Substitutions in a minibinder against a Micromonosporaceae protein

The target was the pyridoxamine 5'-phosphate oxidase N-terminal domain-containing protein from Micromonosporaceae.

Target sequence: MTDEITVQARALLAANRYAVIGTATPGGAPWVSPLYVVVPDLDTVLWLSRPTSRHSELIAANDRIAVTVFDSTVPMGGATAFYALATAGLCPDADLPGLLATFSAHSAAHGFPTWRLEQVTGDAPLRLYRAAITEAWLLPAEDGPERRIPLRPGV

Starting binder sequence: MTERERMANYMISEAREMLEEVEKGGSPKDIEDVKFMLEIAEAFKNGEDTSEMIKELLGSVEDPEVKQLARIVAFIIWLFYI

This is the structural model for those sequences.
């Protein structure tokens, strides 16, 4: 069960390039953003954004986010959903070269652009963001357990 | 400087740099594609709709490095509206 649910979560994340990221003001006023993401494992979400975008400014004021991934094109009853709670921010400088390489490798595997360090630093308009997942779940399709099933981070 | 101008200027700078490279050793087609990429970045800077131009560029590019920059330009523009 747990291994099958982890396999399903990895498959869902591998098949879907975009996540919806939920942000909020410190007072709880919500915002949602569709973002191209890389989820290299079940503890990390990576994406590129302008630090001045609405979701980036919200993250700077309140680093708590929610993440969901799902395939909206499947027939009723076949849908699964990935859920996560995370803390997000700019990728720390010490981690940036390694995480950008990971982001680029996953992107290249799907025919997406790769990114060099100078393209996400200095005068460049975009930065790499990282979210550390604190809790995650998979909601299985209707023929599976009728609950969100917890996932262990890092698997 | 506005955020649109900052992003546009970055894309213009990258495209001009690539134009210098393809003018030294690239094909006439590569030169045309990079010049078109510059037109897209300038149109974006001016607030013009670039969606049809981006489709045309992405359908045209053949050289791997030119294609990579074209996809980055398209992605930066998309991110501006996110």
């Amino acid at each position: 069960m747990t291994d099958e649910i982890t396999v399903q979560a990895r498959a869902l994340l591998a098949a879907n390039r975009y996540a919806v990221i939920g942000t909020a003001t410190p007072g709880g006023a919500p915002w949602v953003s569709p973002l191209y993401v890389v989820v290299p494992d079940l503890d990390t979400v990576l994406w590129l954004s302008r630090p001045t975008s609405r979701h980036s400014e919200l993250i700077a004021a309140n680093d708590r986010i929610a993440v969901t991934v799902f395939d909206s094109t499947v027939p009723m009853g076949g849908a699964t959903a990935f859920y996560a709670l995370a803390t997000a921010g700019l990728c720390p400088d010490a981690d940036l070269p390694g995480l950008l390489a990971t982001f680029s490798a996953h992107s290249a595997a799907h025919g997406f652009p790769t990114w060099r360090l100078e393209q996400v630093t200095g005068d460049a308009p975009l930065r790499l963001y990282r979210a550390a997942i604190t809790e995650a779940w998979l909601l299985p399709a209707e023929d599976g357990p009728e609950r969100r099933i917890p996932l262990r981070p890092g698997v | 400087m506005t955020e649109r101008e900052r992003m546009a200027n970055y894309m213009i700078s990258e495209a001009r740099e690539m134009l210098e490279e393809v003018e030294k050793g690239g094909s006439p087609k590569d030169i045309e594609d990079v010049k078109f990429m510059l037109e897209i970045a300038e149109a974006f800077k001016n607030g013009e709709d670039t969606s049809e131009m981006i489709k045309e560029l992405l359908g045209s590019v053949e050289d791997p490095e030119v294609k990579q920059l074209a996809r980055i330009v398209a992605f930066i523009i998309w991110l501006f509206y996110i």

All structures and binding outcomes described here were computed, with no affinity measurements behind them.

The first mutant, Phe75→Trp, altered a residue in binder helix 4 that rested against target Tyr36, Leu48 and Trp115. It underperformed the starting design in silico. No reliable binding arrangement emerged, possibly because the larger indole did not fit the space occupied by the phenyl ring.

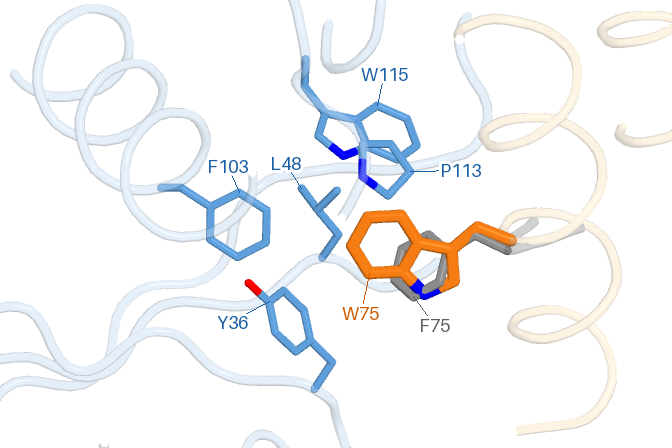
Phe75→Trp near target Tyr36, Leu48 and Trp115, with the old side chain gray, the new one orange and target residues blue. Throughout, dashed lines are the polar contacts of just the one model drawn; some don't hold up in repeat predictions, and the text doesn't count them.

Thr2→Ser changed a binder loop residue that had no persistent contact with the target. Predicted binding was essentially unchanged. Serine likewise stayed off the target, and the loss of packing between binder Met7 and target Pro125 carried no evident cost.

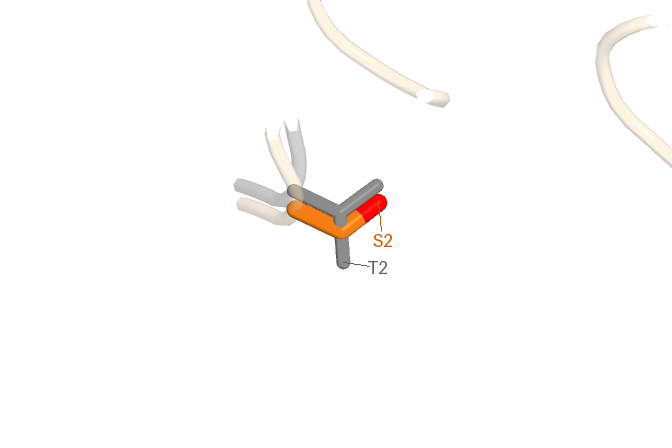
Thr2→Ser, with no target residue near enough to be drawn.

In helix 1, Glu3→Leu replaced a glutamate that lay against target Arg50, formed a salt bridge with it and hydrogen-bonded to Thr52. The substitution was predicted to weaken binding greatly. The mutant could not be placed with confidence, plausibly because leucine offered neither a charge nor a side-chain hydrogen bond.

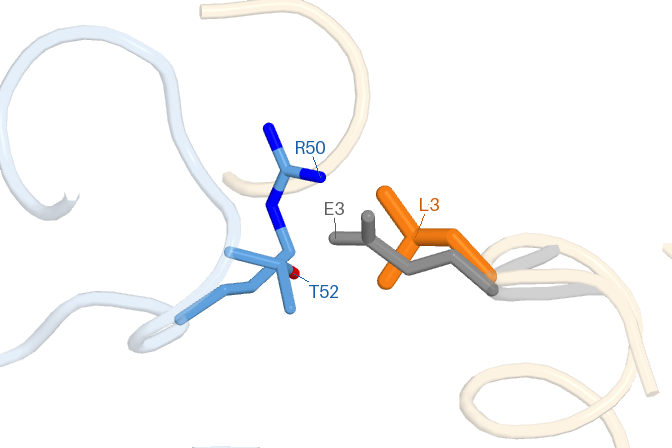
Glu3→Leu laid onto the earlier design's pose, beside target Arg50 and Thr52.

Glu3→Asn exchanged the same partner of target Arg50 and Thr52 for an amide. This mutant underperformed the starting design in silico. Its placement was also uncertain, suggesting that a shorter, neutral polar group could not stand in for the carboxylate.

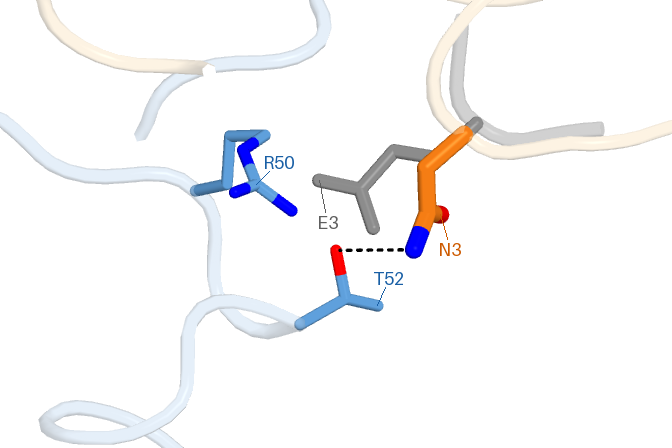
Glu3→Asn beside target Arg50 and Thr52.

Phe80→Tyr added a hydroxyl to a helix 4 residue whose backbone hydrogen-bonded to target Arg50. Computed binding stayed level, and the starting design remained the current lead. The bond persisted, as might be expected of a main-chain interaction.

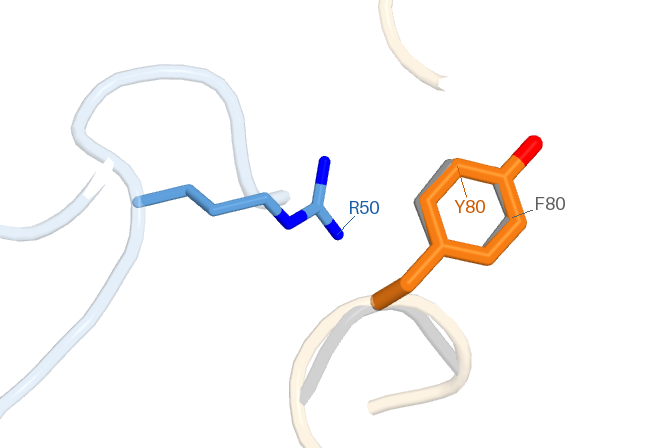
Phe80→Tyr beside target Arg50.

Gln68→Asn shortened a helix 4 amide that hydrogen-bonded to both the backbone and side chain of target Thr114. It was predicted to strengthen binding greatly, and the mutant became the current lead. Asn68 kept both bonds and also met target Pro113, while binder Arg71 gained contact with target Gly111, and binder Phe75 with target Phe112 and Pro113. The shorter side chain probably let the helix settle closer to this target loop.

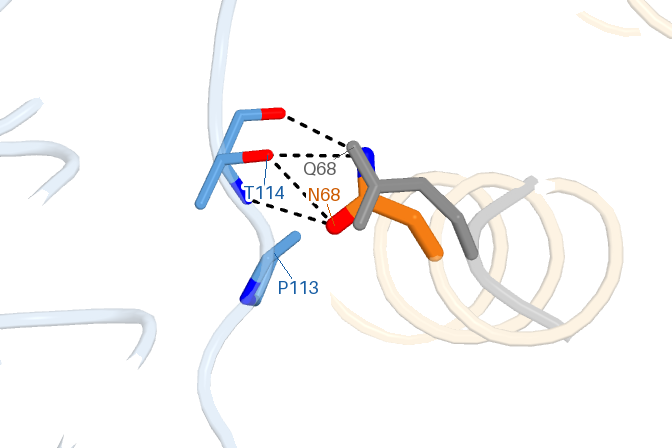
Gln68→Asn beside target Pro113 and Thr114.

Asn68→Leu put a hydrocarbon of similar size in place of the amide engaging target Pro113 and Thr114. In silico it underperformed the current lead by a wide margin. No dependable pose was obtained, consistent with this position needing hydrogen bonds as well as a compact shape.

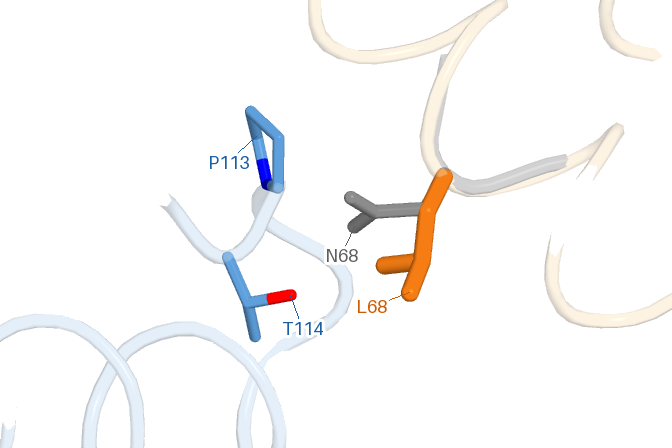
Asn68→Leu laid onto the earlier design's pose, beside target Pro113 and Thr114.

Ile82→Ser changed the binder's terminal loop residue, which only grazed target Pro34, Leu35, Arg50 and His55. Predicted binding was about the same, and the substitution was not kept. Serine brushed Arg50 alone, while binder Ile76 gained contact with target Leu126. The terminal side chain apparently contributed little.

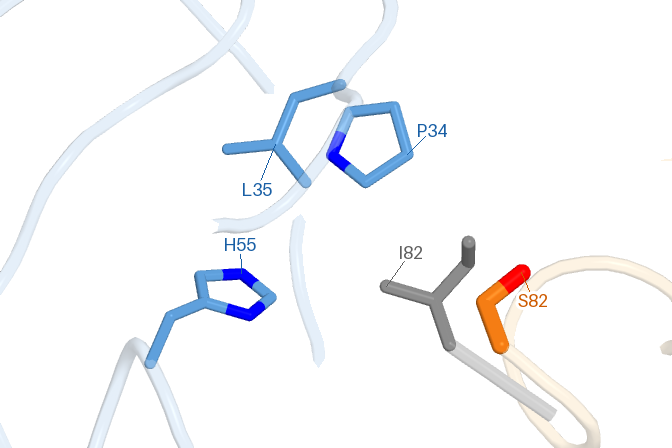
Ile82→Ser near target Pro34, Leu35 and His55.

Tyr10→Trp enlarged a helix 1 ring lying on target Ala124 and Pro125. The mutant outperformed the current lead in silico and replaced it. Trp10 additionally reached target Gln119, and binder Ile76 settled against target Trp115, Pro125 and Leu126, although binder Glu3 lost its packing against target Arg50. Broader coverage of the surface around Pro125 may have helped in this background.

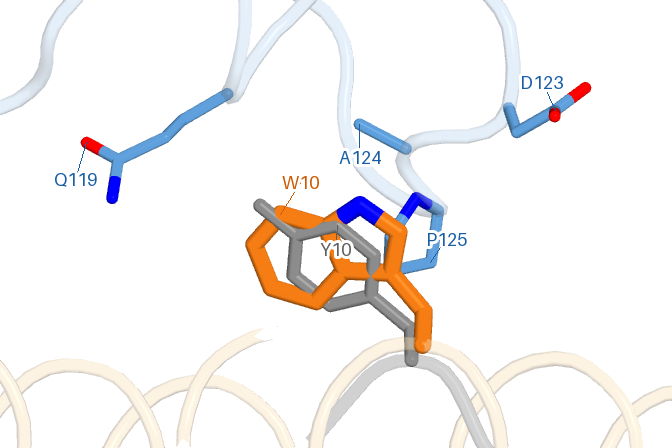
Tyr10→Trp near target Gln119, Asp123, Ala124 and Pro125.

Leu79→Ala trimmed a helix 4 residue that touched target Leu126 and hydrogen-bonded through its backbone to target Arg50. The substitution was predicted to strengthen binding and was carried forward. Alanine preserved both interactions, while binder Trp10 gained contact with target Asp123, and binder Trp78 with target Leu35. Removing bulk may have allowed the surrounding residues to sit more snugly.

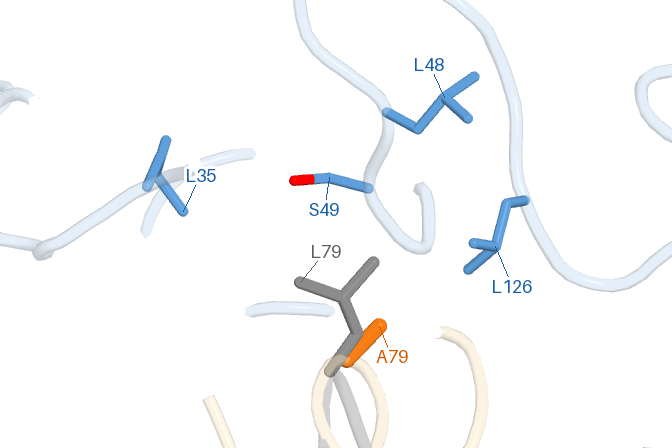
Leu79→Ala near target Leu35, Leu48, Ser49 and Leu126.

Trp10→Tyr restored the original ring where tryptophan now covered target Gln119, Asp123, Ala124 and Pro125. The mutant roughly matched the current lead in silico, and Trp10 was retained. Tyrosine kept all but the Gln119 contact, and binder Ile76 parted from target Trp115. Tryptophan's earlier advantage thus seemed to fade once the binder carried Ala79.

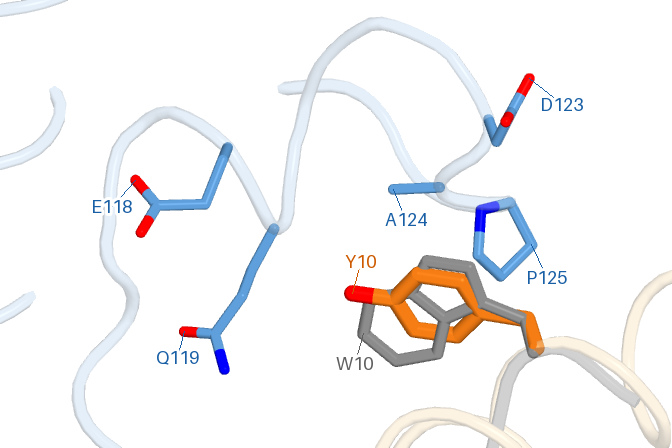
Trp10→Tyr near target Gln119, Asp123, Ala124 and Pro125.

Ile76→Thr introduced a smaller, more polar residue where helix 4 pressed against target Trp115, Pro125 and Leu126. Modelled binding hardly shifted, and the current lead stood. Threonine only skimmed those residues, and binder Trp10 lost contact with target Asp123. The contacts did not explain why this looser fit was tolerated.

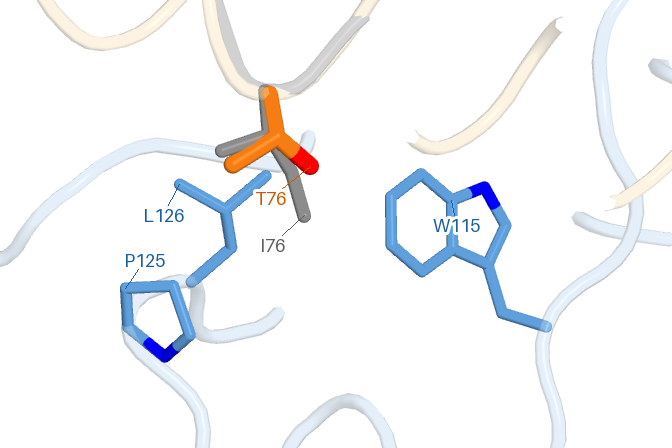
Ile76→Thr near target Trp115, Pro125 and Leu126.

Glu3→Tyr replaced the carboxylate that paired with target Arg50 and both touched and hydrogen-bonded to Thr52. It was predicted to weaken binding. Tyrosine lay against both residues and hydrogen-bonded to the backbone of target Pro125, but the salt bridge disappeared, as did the backbone bond from binder Ala79 to Arg50. As with leucine and asparagine, the missing negative charge was the likeliest cause.

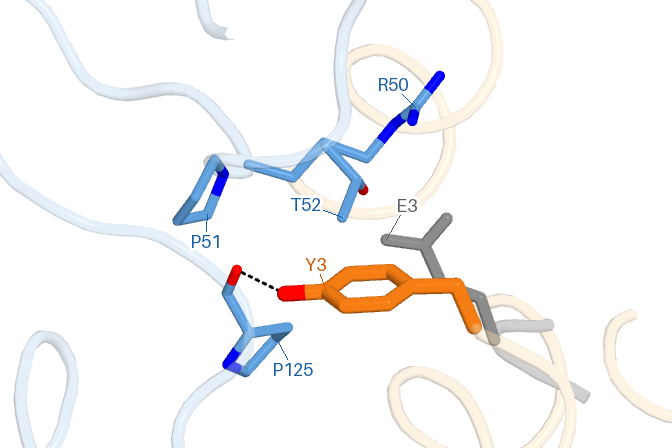
Glu3→Tyr near target Arg50, Thr52 and Pro125.

Arg71→Lys altered a helix 4 residue that contacted target Gly111 and Pro113 and hydrogen-bonded to the Gly111 backbone. The substitution was neutral in silico and was not adopted. Lysine reproduced these interactions, although binder Phe75 lost contact with target Pro113. Either long, basic side chain appeared adequate.

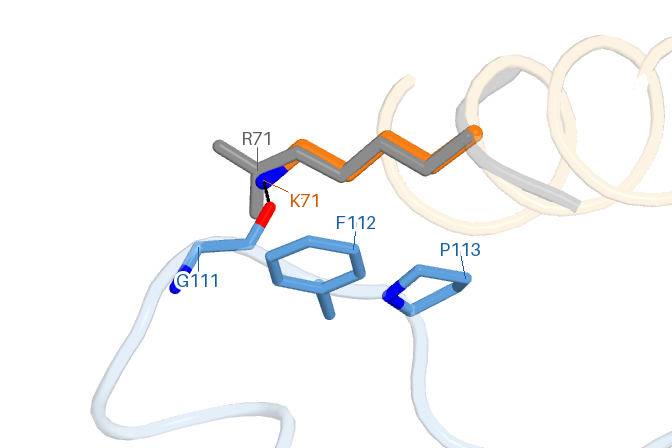
Arg71→Lys beside target Gly111, Phe112 and Pro113.

Ile82→Gln placed an amide at the binder's terminus, which in the current lead rested on target Pro34 and Leu35. Predicted binding was little altered, so isoleucine stayed. Glutamine made only glancing contact with target Pro34, Leu35, Arg50 and Ser53, and binder Trp78 no longer met Leu35, again suggesting a permissive edge of the interface.

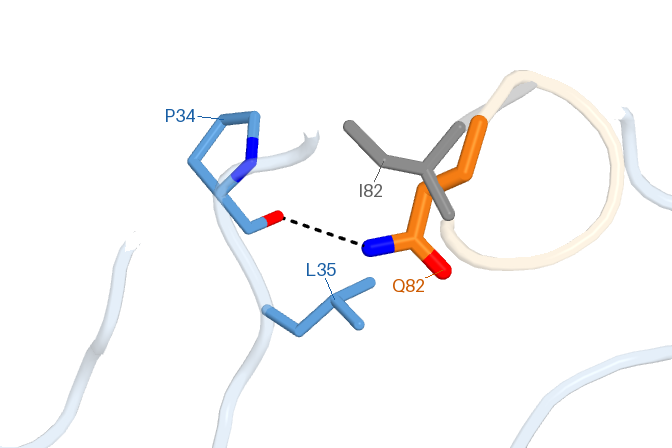
Ile82→Gln beside target Pro34 and Leu35.

Met7→Arg changed a helix 1 residue nestled against target Arg50 and Pro125. The mutant severely underperformed the current lead in silico. Arginine kept both contacts but brought its positive charge close to Arg50. Binder Phe75 also lost target Phe112 and Pro113, and binder Trp78 lost target Leu35, so repulsion may have disturbed the wider interface.

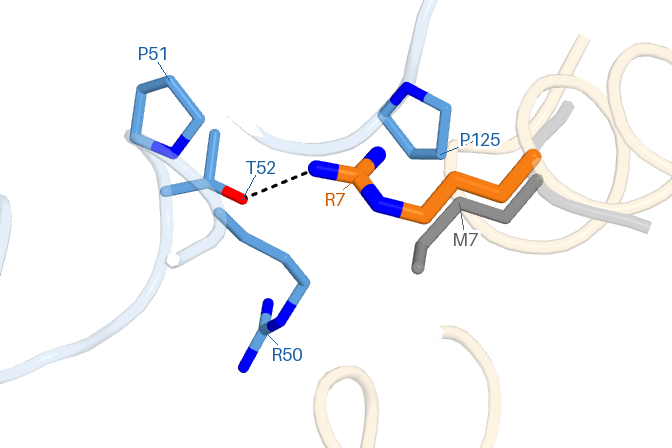
Met7→Arg near target Arg50, Pro51, Thr52 and Pro125.

Glu14→Tyr replaced a helix 1 residue that formed a salt bridge with target Arg116 and a hydrogen bond with Gln119. Computed binding was comparable, and the current lead was kept. Tyrosine gave up both interactions and leaned on Gln119 instead, implying either that packing compensated or that the polar contacts had added little.

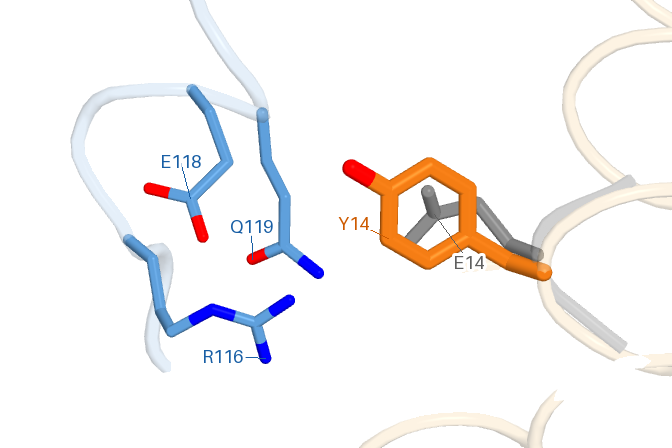
Glu14→Tyr near target Arg116, Glu118 and Gln119.

The best design in the series carried Tyr10→Trp + Gln68→Asn + Leu79→Ala. It far outperformed the starting design in silico, and its interface was predicted with confidence.

Final binder sequence: MTERERMANWMISEAREMLEEVEKGGSPKDIEDVKFMLEIAEAFKNGEDTSEMIKELLGSVEDPEVKNLARIVAFIIWAFYI

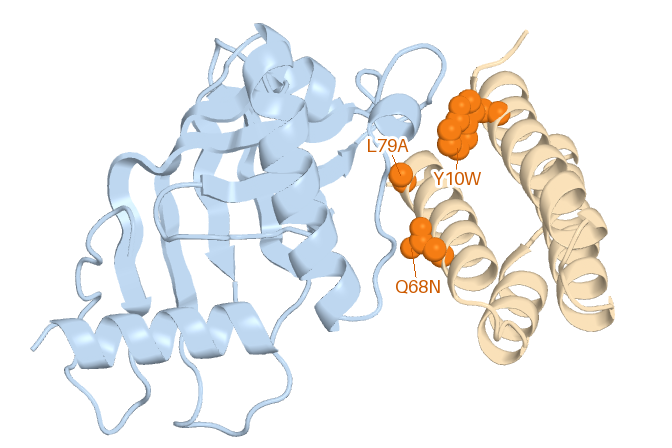
The whole final complex, with the target pale blue, the binder pale orange and side chains that differ from the start shown as orange spheres.

Overall, the predictions favored a binder that engaged this target through helices 1 and 4, with polar anchors flanking a hydrophobic center. On helix 1, they favored glutamate at position 3 for target Arg50 and Thr52, uncharged methionine at 7, and an aromatic ring at 10 over target Ala124 and Pro125. On helix 4, they favored the short amide of asparagine at 68 for target Thr114, phenylalanine at 75 against target Tyr36, Leu48 and Trp115, and a small alanine at 79 beside target Leu126. Binder Ile72 and Trp78 added hydrophobic contacts but were never varied, while positions 2, 14, 71, 76, 80 and 82 tolerated the alternatives tried. The changes to avoid, according to the predictions, were removing the negative charge at 3, placing a positive charge at 7, losing the hydrogen bonds at 68, and adding bulk at 75 or 79.